Researcher: The target is the KilA-N domain protein from Bacteroides, possibly just one domain of it, with the sequence: MAELRILDFNGTQVSFVVGGRTVLVCVSELSKSLTKAQQPSRWLATKQAKELIRQISQMKRIQVESLVNVRHGGVINGTWMYAEVAVAYAKWLSPEIGKNCSEGIKEVIGVKTSK

The starting nanobody, numbered straight along its chain, is: QVKLEESGGGSVQAGGSLRLSCAASGHTLRILSMGWFRQVPGKEREGVARIRTSDGATWYADSVRDRFTISQDNAKNTVYLQMNSLKLEDTAIYYCTLRIRLGFIPPLDVRVWGQGTQVTVSS

The two are predicted to dock like this:
């Protein structure tokens, strides 16, 4: 059974759903204070993002609809991405946001990080 | 997003009573069950009581049966734990928890934890 986790990155709260082999990151929470050009829909429209998502879908045998979930209303709002996709989007935003996303994923699955 | 807020913890003498409350904030849909766990530092978290929202079926750990009562107010997405005849061994951090069903693809059942509230029973 999956678990909802919320982590704080310098006052920005980011939600994770963690369970089994699935980690989903609410990437719209990563970008909520950023520009319109930095929103997930802009990255998802790029050729590079589409090719990456297609490759991950084939390699892991995971449906595209599971890798990127867009939700409006209800308990969970925003754009949710499988961990590998989320890291790619976060790195596209900036090296720092990419690092925070990667560290957050490691934290919620219980992998220790060296300092 | 979904947050749980526990209240009603504190210190009480043995034989006393406390009432814990936990409210789910945000838009919560398809809550499957609500409940309470407790943890003594250095030990594993243990289930205390739970209630299934669909039919009100309850479960209690043997150590609290007949002393604790779980109840729900579905209109407020709130669960209560009435703790009577408290004992020293009831001292713990009490965590509210929910199970909810989310409409991901595929759908997922997800557990949400509260922050915990301290209950201390003294002689």
């Amino acid at each position: 059974m999956a678990e909802l986790r919320i982590l704080d990155f310098n006052g920005t709260q980011v939600s994770f759903v963690v369970g089994g082999r699935t980690v989903l990151v609410c990437v719209s929470e990563l970008s909520k204070s950023l520009t319109k050009a930095q929103q997930p829909s802009r990255w998802l429209a790029t050729k590079q993002a589409k090719e990456l998502i297609r490759q991950i879908s084939q390699m892991k045998r995971i449906q595209v609809e599971s890798l990127v979930n867009v939700r409006h209303g209800g308990v969970i709002n925003g754009t949710w991405m499988y961990a590998e996709v989320a890291v790619a989007y976060a790195k596209w935003l900036s090296p720092e946001i990419g690092k925070n996303c990667s560290e957050g994923i490691k934290e919620v699955i219980g992998v220790k990080t060296s300092k | 997003q979904v947050k749980l807020e526990e209240s009603g913890g504190g210190s009480v003498q043995a034989g006393g009573s406390l009432r814990l409350s936990c409210a789910a904030s945000g838009h919560t849909l398809r809550i499957l069950s609500m409940g309470w766990f407790r943890q003594v530092p250095g030990k594993e978290r243990e289930g205390v009581a739970r209630i299934r929202t669909s039919d009100g079926a309850t479960w209690y750990a043997d150590s609290v049966r007949d002393r604790f009562t779980i109840s729900q107010d579905n209109a407020k997405n709130t669960v209560y734990l009435q703790m009577n005849s408290l004992k020293l061994e009831d001292t713990a951090i009490y965590y509210c928890t929910l199970r909810i069903r989310l409409g991901f693809i595929p759908p997922l059942d997800v557990r949400v934890w509260g922050q915990g509230t301290q209950v201390t029973v003294s002689s």

Modeller: The structures and binding effects here may be plausible, but all are computed rather than measured.

Researcher: What does V110I do in the binder's CDR3?

Modeller: It comes out behind in the prediction. Valine lies against the target's strand residues A2, E3 and L4, whereas isoleucine keeps only A2. The extra carbon may fit less comfortably there, so the starting design remains the running best.

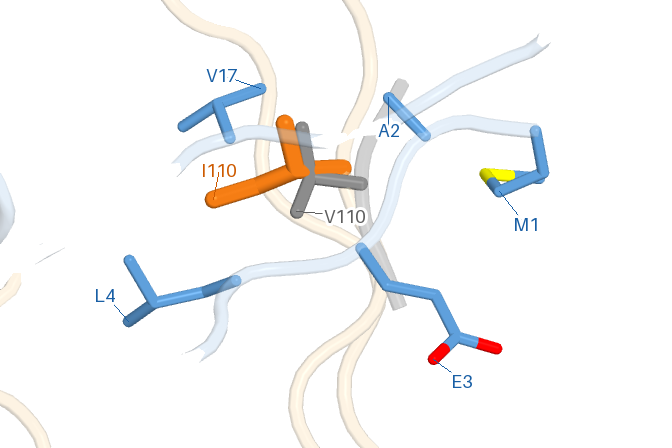
V110I beside target A2, E3 and L4, with the old side chain gray, the new one orange and the target blue. Dashes in these pictures mark polar contacts in a single prediction; the text follows the consensus of the predictions, so the two can differ.

Researcher: How about G103Q with R111F, both in CDR3?

Modeller: The calculation shows little change, and neither is kept. Position 103 still hydrogen-bonds to target R71, and 111 to target A2 and L4. These bonds use the binder's backbone, which may explain why such different side chains are tolerated.

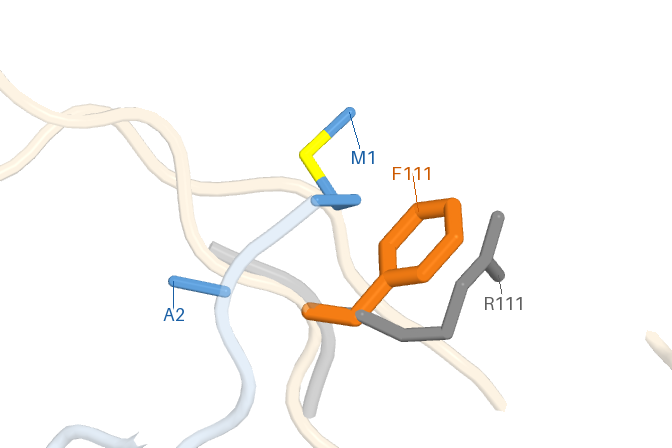
R111F with target M1 and A2.

Researcher: And R99Q with F104R in the same loop?

Modeller: That design is strongly disfavored by the calculation. Before, R99 touches target M1, and F104 nestles among target V17, L24, N69, I76 and W80. Afterwards the binder cannot be placed reliably. A charge in that largely hydrophobic pocket is a plausible cause, but the two replacements cannot be separated.

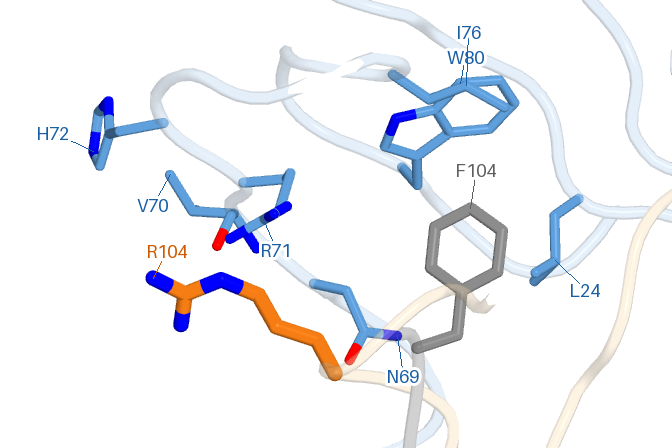
F104R with target L24, N69, I76 and W80.

Researcher: What happens with L102I and F104K?

Modeller: They are expected to hurt badly. Leucine 102 touches target V75 and I76, while isoleucine holds only V75. Lysine 104 finds no lasting partner, and binder I105 loses its backbone bond to target N69. The vacated pocket probably matters most.

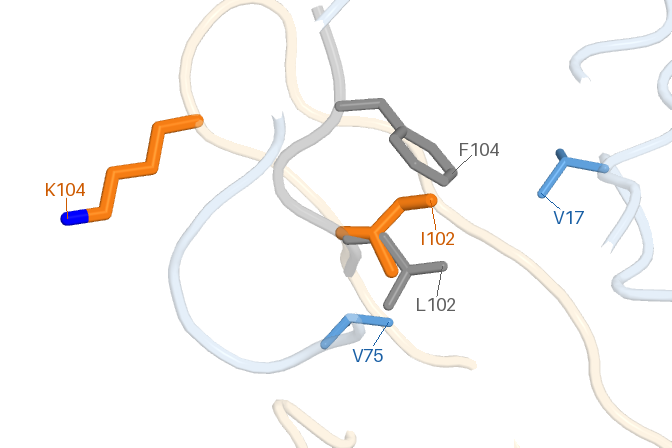
F104K and L102I near target V17 and V75, with the old binder laid onto the new pose.

Researcher: What about T28S in CDR1, together with F104Y?

Modeller: The design is far inferior by the score. Position 28 only grazes the target with either residue. Tyrosine retains target N69 and W80, even hydrogen-bonding to W80, but loses V17, L24 and I76. The new bond apparently cannot repay the lost hydrophobic contact.

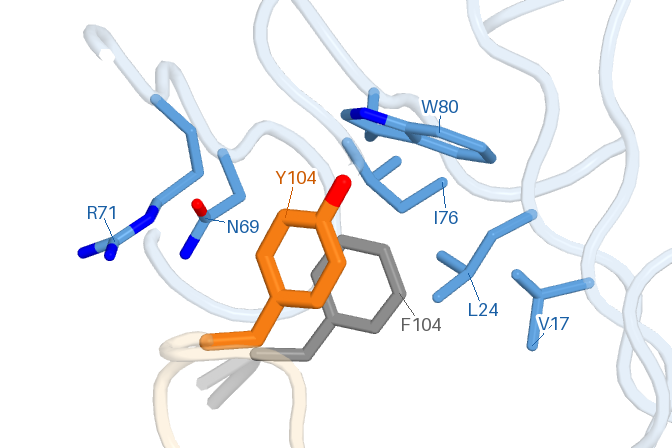
F104Y with target V17, L24, N69, I76 and W80.

Researcher: How does G103P fare alone?

Modeller: It comes out ahead in the prediction and becomes the running best. Proline preserves glycine's backbone bond to target R71 and adds contact with target V75 and I76. Its ring offers nonpolar surface where glycine has none, and may also stiffen the loop.

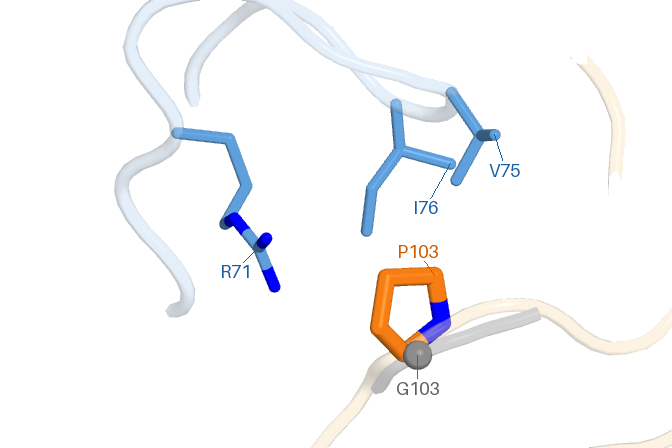
G103P with target R71, V75 and I76.

Researcher: On that background, what does F104Y do by itself?

Modeller: It is computed to be very unfavorable. Tyrosine keeps target L24 and N69 and bonds to the backbone of S66, but gives up V17, I76 and W80. Binder I105 also loses its backbone bonds to target S66 and N69. One added hydroxyl seems enough to unseat the ring and disturb its neighbor.

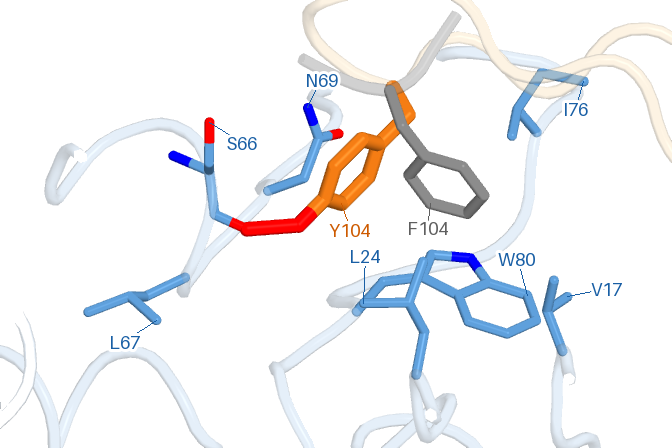
F104Y with target L24, S66, N69 and W80.

Researcher: And P103V with R111S?

Modeller: The calculation disfavors the pair. Both positions keep their backbone bonds, and serine adds a bond to target A2. However, valine lacks proline's contact with target V75 and I76, and binder F104 slips from target V17 and I76. Proline may help position that neighbor, though serine could share the blame.

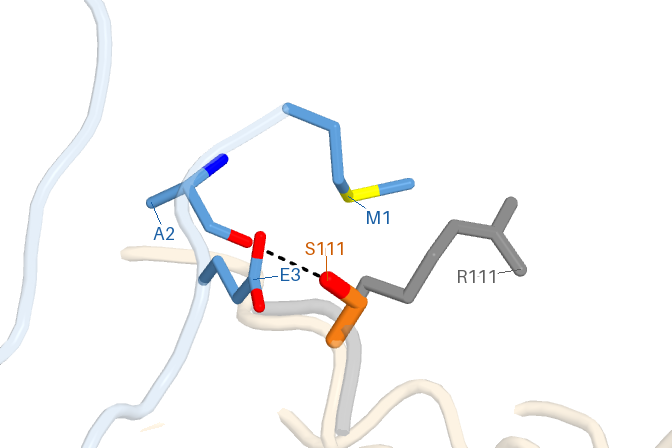
R111S with target M1, A2 and E3.

Researcher: What comes of L102F and I105K in CDR3?

Modeller: Together they are expected to help, and both enter the running best. Phenylalanine 102 trades target V75 for V17 while holding I76, a nonpolar surface suited to a ring. Lysine 105 gives up contact with target E65 but keeps the backbone bonds to S66 and N69. Binder D109 also gains backbone pairing with target A2. Neither replacement can be credited alone.

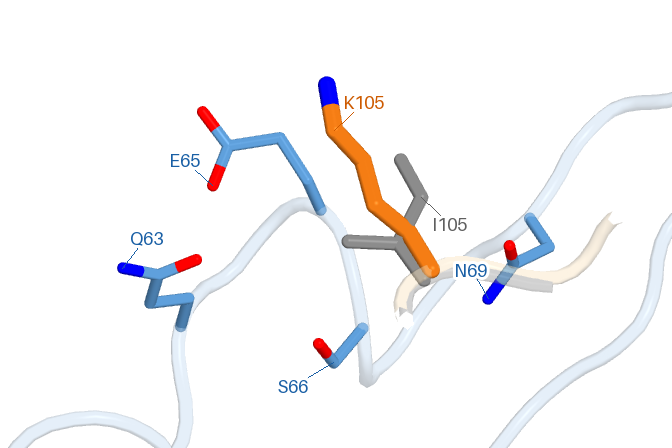
I105K with target E65, S66 and N69.

Researcher: How about L29I in CDR1, with P103G?

Modeller: This design is inferior by the score. Leucine 29 rests against target V75, while isoleucine merely brushes it and G74. Glycine keeps the bond to target R71 but loses the ring's contact with R71 and I76. That fits proline's earlier advantage, although both losses may count.

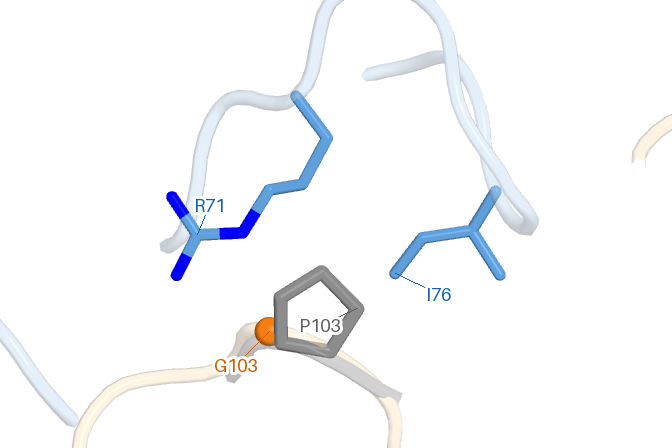
P103G with target R71 and I76.

Researcher: What if the replacement is F104I?

Modeller: It falls behind in the prediction. Isoleucine touches only target N69, leaving V17, L24, I76 and W80, though binder F102 now reaches W80. Being hydrophobic is apparently not enough, and the pocket seems to need a broad, flat side chain.

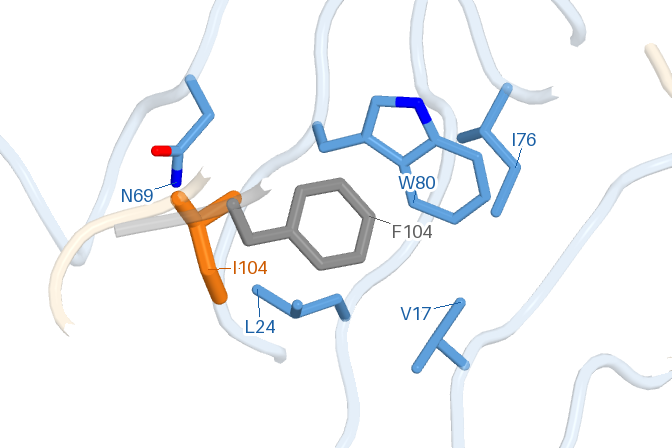
F104I with target V17, L24, N69, I76 and W80.

Researcher: And F102V with F104L?

Modeller: These are computed to be unfavorable. Valine 102 keeps target I76 but no longer reaches V17. Leucine 104 holds target N69 and W80 without V17, L24 or I76. Both side chains shrink, probably leaving the nonpolar patch less well covered.

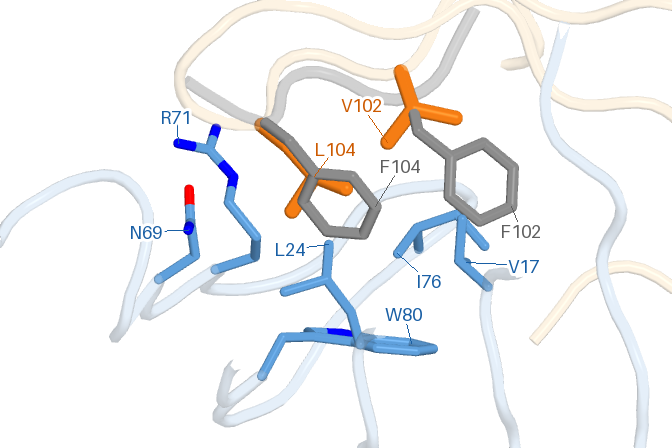
F104L and F102V with target V17, L24, I76 and W80.

Researcher: What does V110I do alongside R111N?

Modeller: The pair is expected to hurt a great deal. Both positions keep their contacts around the target's first strand, so those do not explain the drop. Elsewhere, binder F102, P103 and W113 lose target V17, I76 and E3 respectively, hinting at a shift in how the binder sits.

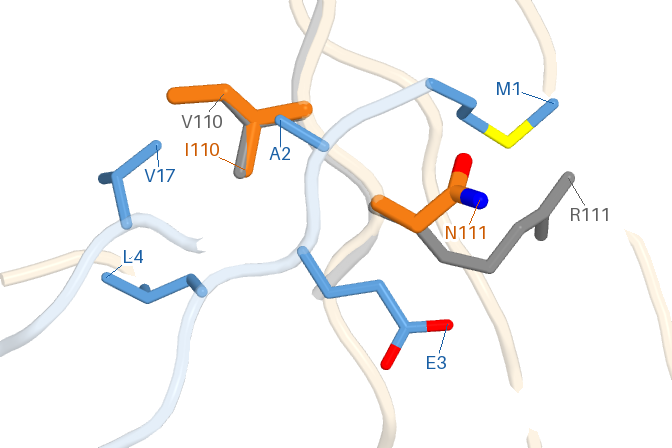
V110I and R111N with target M1, A2, E3, L4 and V17.

Researcher: How do T28G in CDR1 and R99I in CDR3 fare?

Modeller: The calculation favors them, and both join the running best. Glycine gives up threonine's faint contact, while binder H27 gains backbone pairing with target V75 and binder L29 reaches I76. Glycine's flexibility may let CDR1 settle closer. Isoleucine, like arginine, touches target M1 and may suit its nonpolar side chain better. Binder F104 loses target V17, and the source of the overall gain is unresolved.

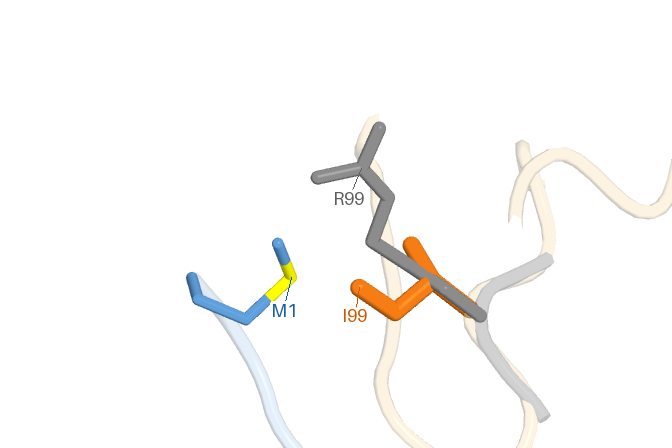
R99I with target M1.

Researcher: What about I99L from there?

Modeller: It is about level by the score, so isoleucine stays. Either side chain lies against target M1, suggesting that the exact branching matters little at this contact.

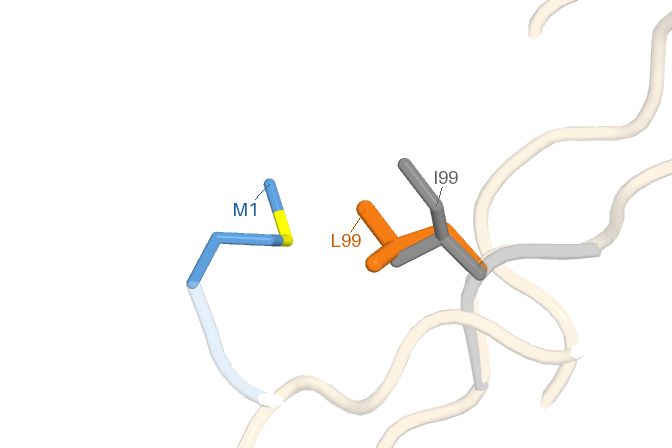
I99L with target M1.

Researcher: And G26Q in CDR1, with I99P?

Modeller: That design comes out behind in the prediction. Glutamine meets target G74 where glycine only skims V75, and proline still touches target M1. But binder H27 loses its backbone pairing with V75, and the binder's Q1 changes partners. Either replacement could be restricting the shape of its loop.

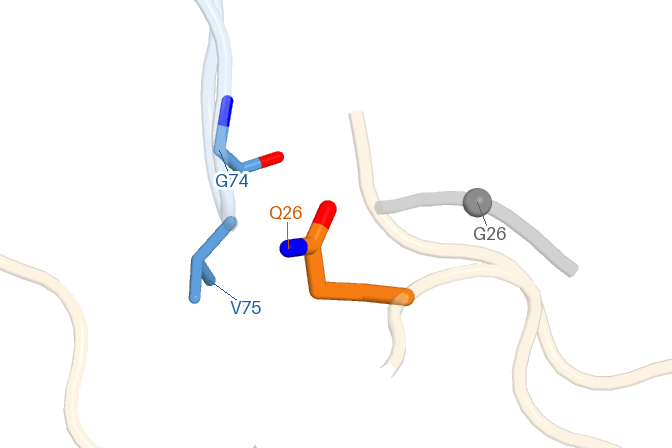
G26Q with target G74 and V75.

Researcher: What do K105T and P106H do in CDR3?

Modeller: They are disfavored by the calculation. Threonine adds hydrogen bonds to target E65, N69 and R71 but drops the backbone bond to S66, which histidine now bonds where proline hardly reached. Binder L29, P103 and L108 each lose some contact. The new polar bonds may gain little because they must displace water.

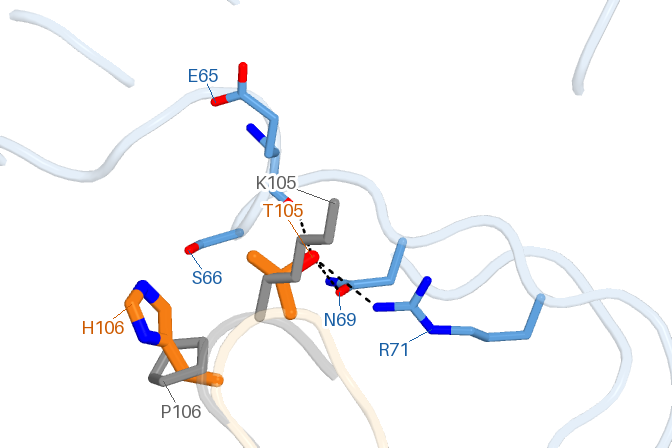
K105T and P106H with target E65, S66, N69 and R71.

Researcher: How about L29Y in CDR1 and D109E in CDR3?

Modeller: This design is far inferior by the score. Tyrosine keeps target V75 but loses I76. Glutamate preserves the backbone pairing with target A2 and adds contact with M1, while binder Q1 and L108 lose contacts. Tyrosine may be too bulky here, but the contacts only partly explain so large a drop.

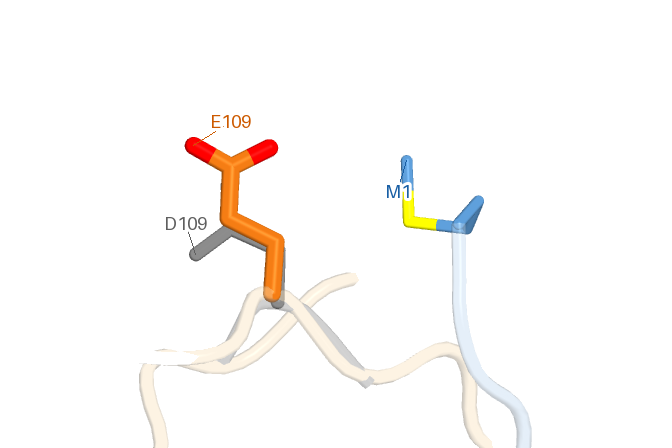
D109E with target M1.

Researcher: What does F104K do alone?

Modeller: It is computed to be strongly unfavorable. Lysine retains target L24 but loses N69 and W80, and binder L29 and P103 both leave target I76. A flexible, charged chain seems a poor substitute for the ring in this pocket.

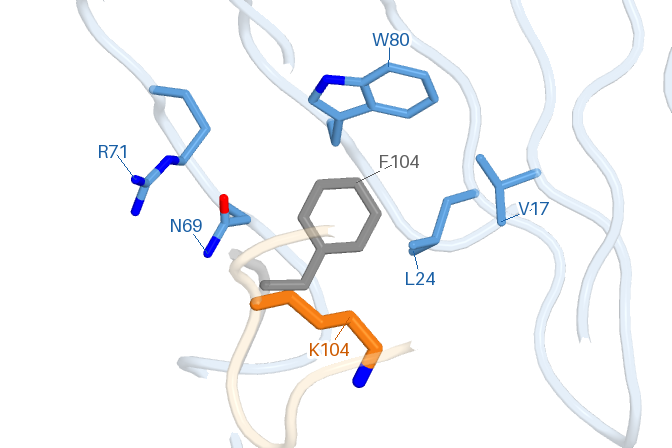
F104K with target L24, N69 and W80.

Researcher: Which design is best overall?

Modeller: The one carrying T28G, R99I, L102F, G103P and I105K. It comes out far ahead of the start in the prediction, with a confidently modelled interface: QVKLEESGGGSVQAGGSLRLSCAASGHGLRILSMGWFRQVPGKEREGVARIRTSDGATWYADSVRDRFTISQDNAKNTVYLQMNSLKLEDTAIYYCTLIIRFPFKPPLDVRVWGQGTQVTVSS

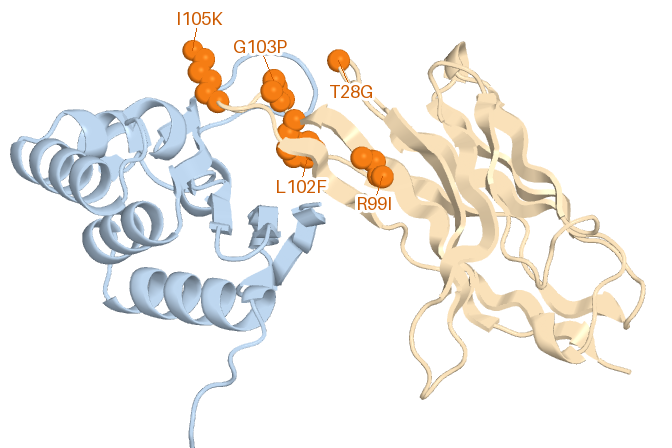
The final complex, with the target pale blue, the binder pale orange and side chains that differ from the start as orange spheres.

Researcher: So what does this target want from a binder?

Modeller: Above all, the predictions favor phenylalanine at binder position 104, against target L24, N69 and W80. They favor proline at 103, beside target R71 and I76. Phenylalanine at 102 and lysine at 105 do well as a pair, the ring covering target V17 and I76 while the backbone of 105 bonds to S66 and N69.

Along target A2 to L4, they favor backbone pairing from binder 109 and 111, with a compact valine at 110. Isoleucine or leucine serves at 99 against target M1. In CDR1, the best design has glycine at 28 and leucine at 29, close to target V75 and I76.

The predictions argue against a charge, a hydroxyl or a smaller aliphatic side chain at 104, against isoleucine at 110, and against trading snug nonpolar contact for extra hydrogen bonds.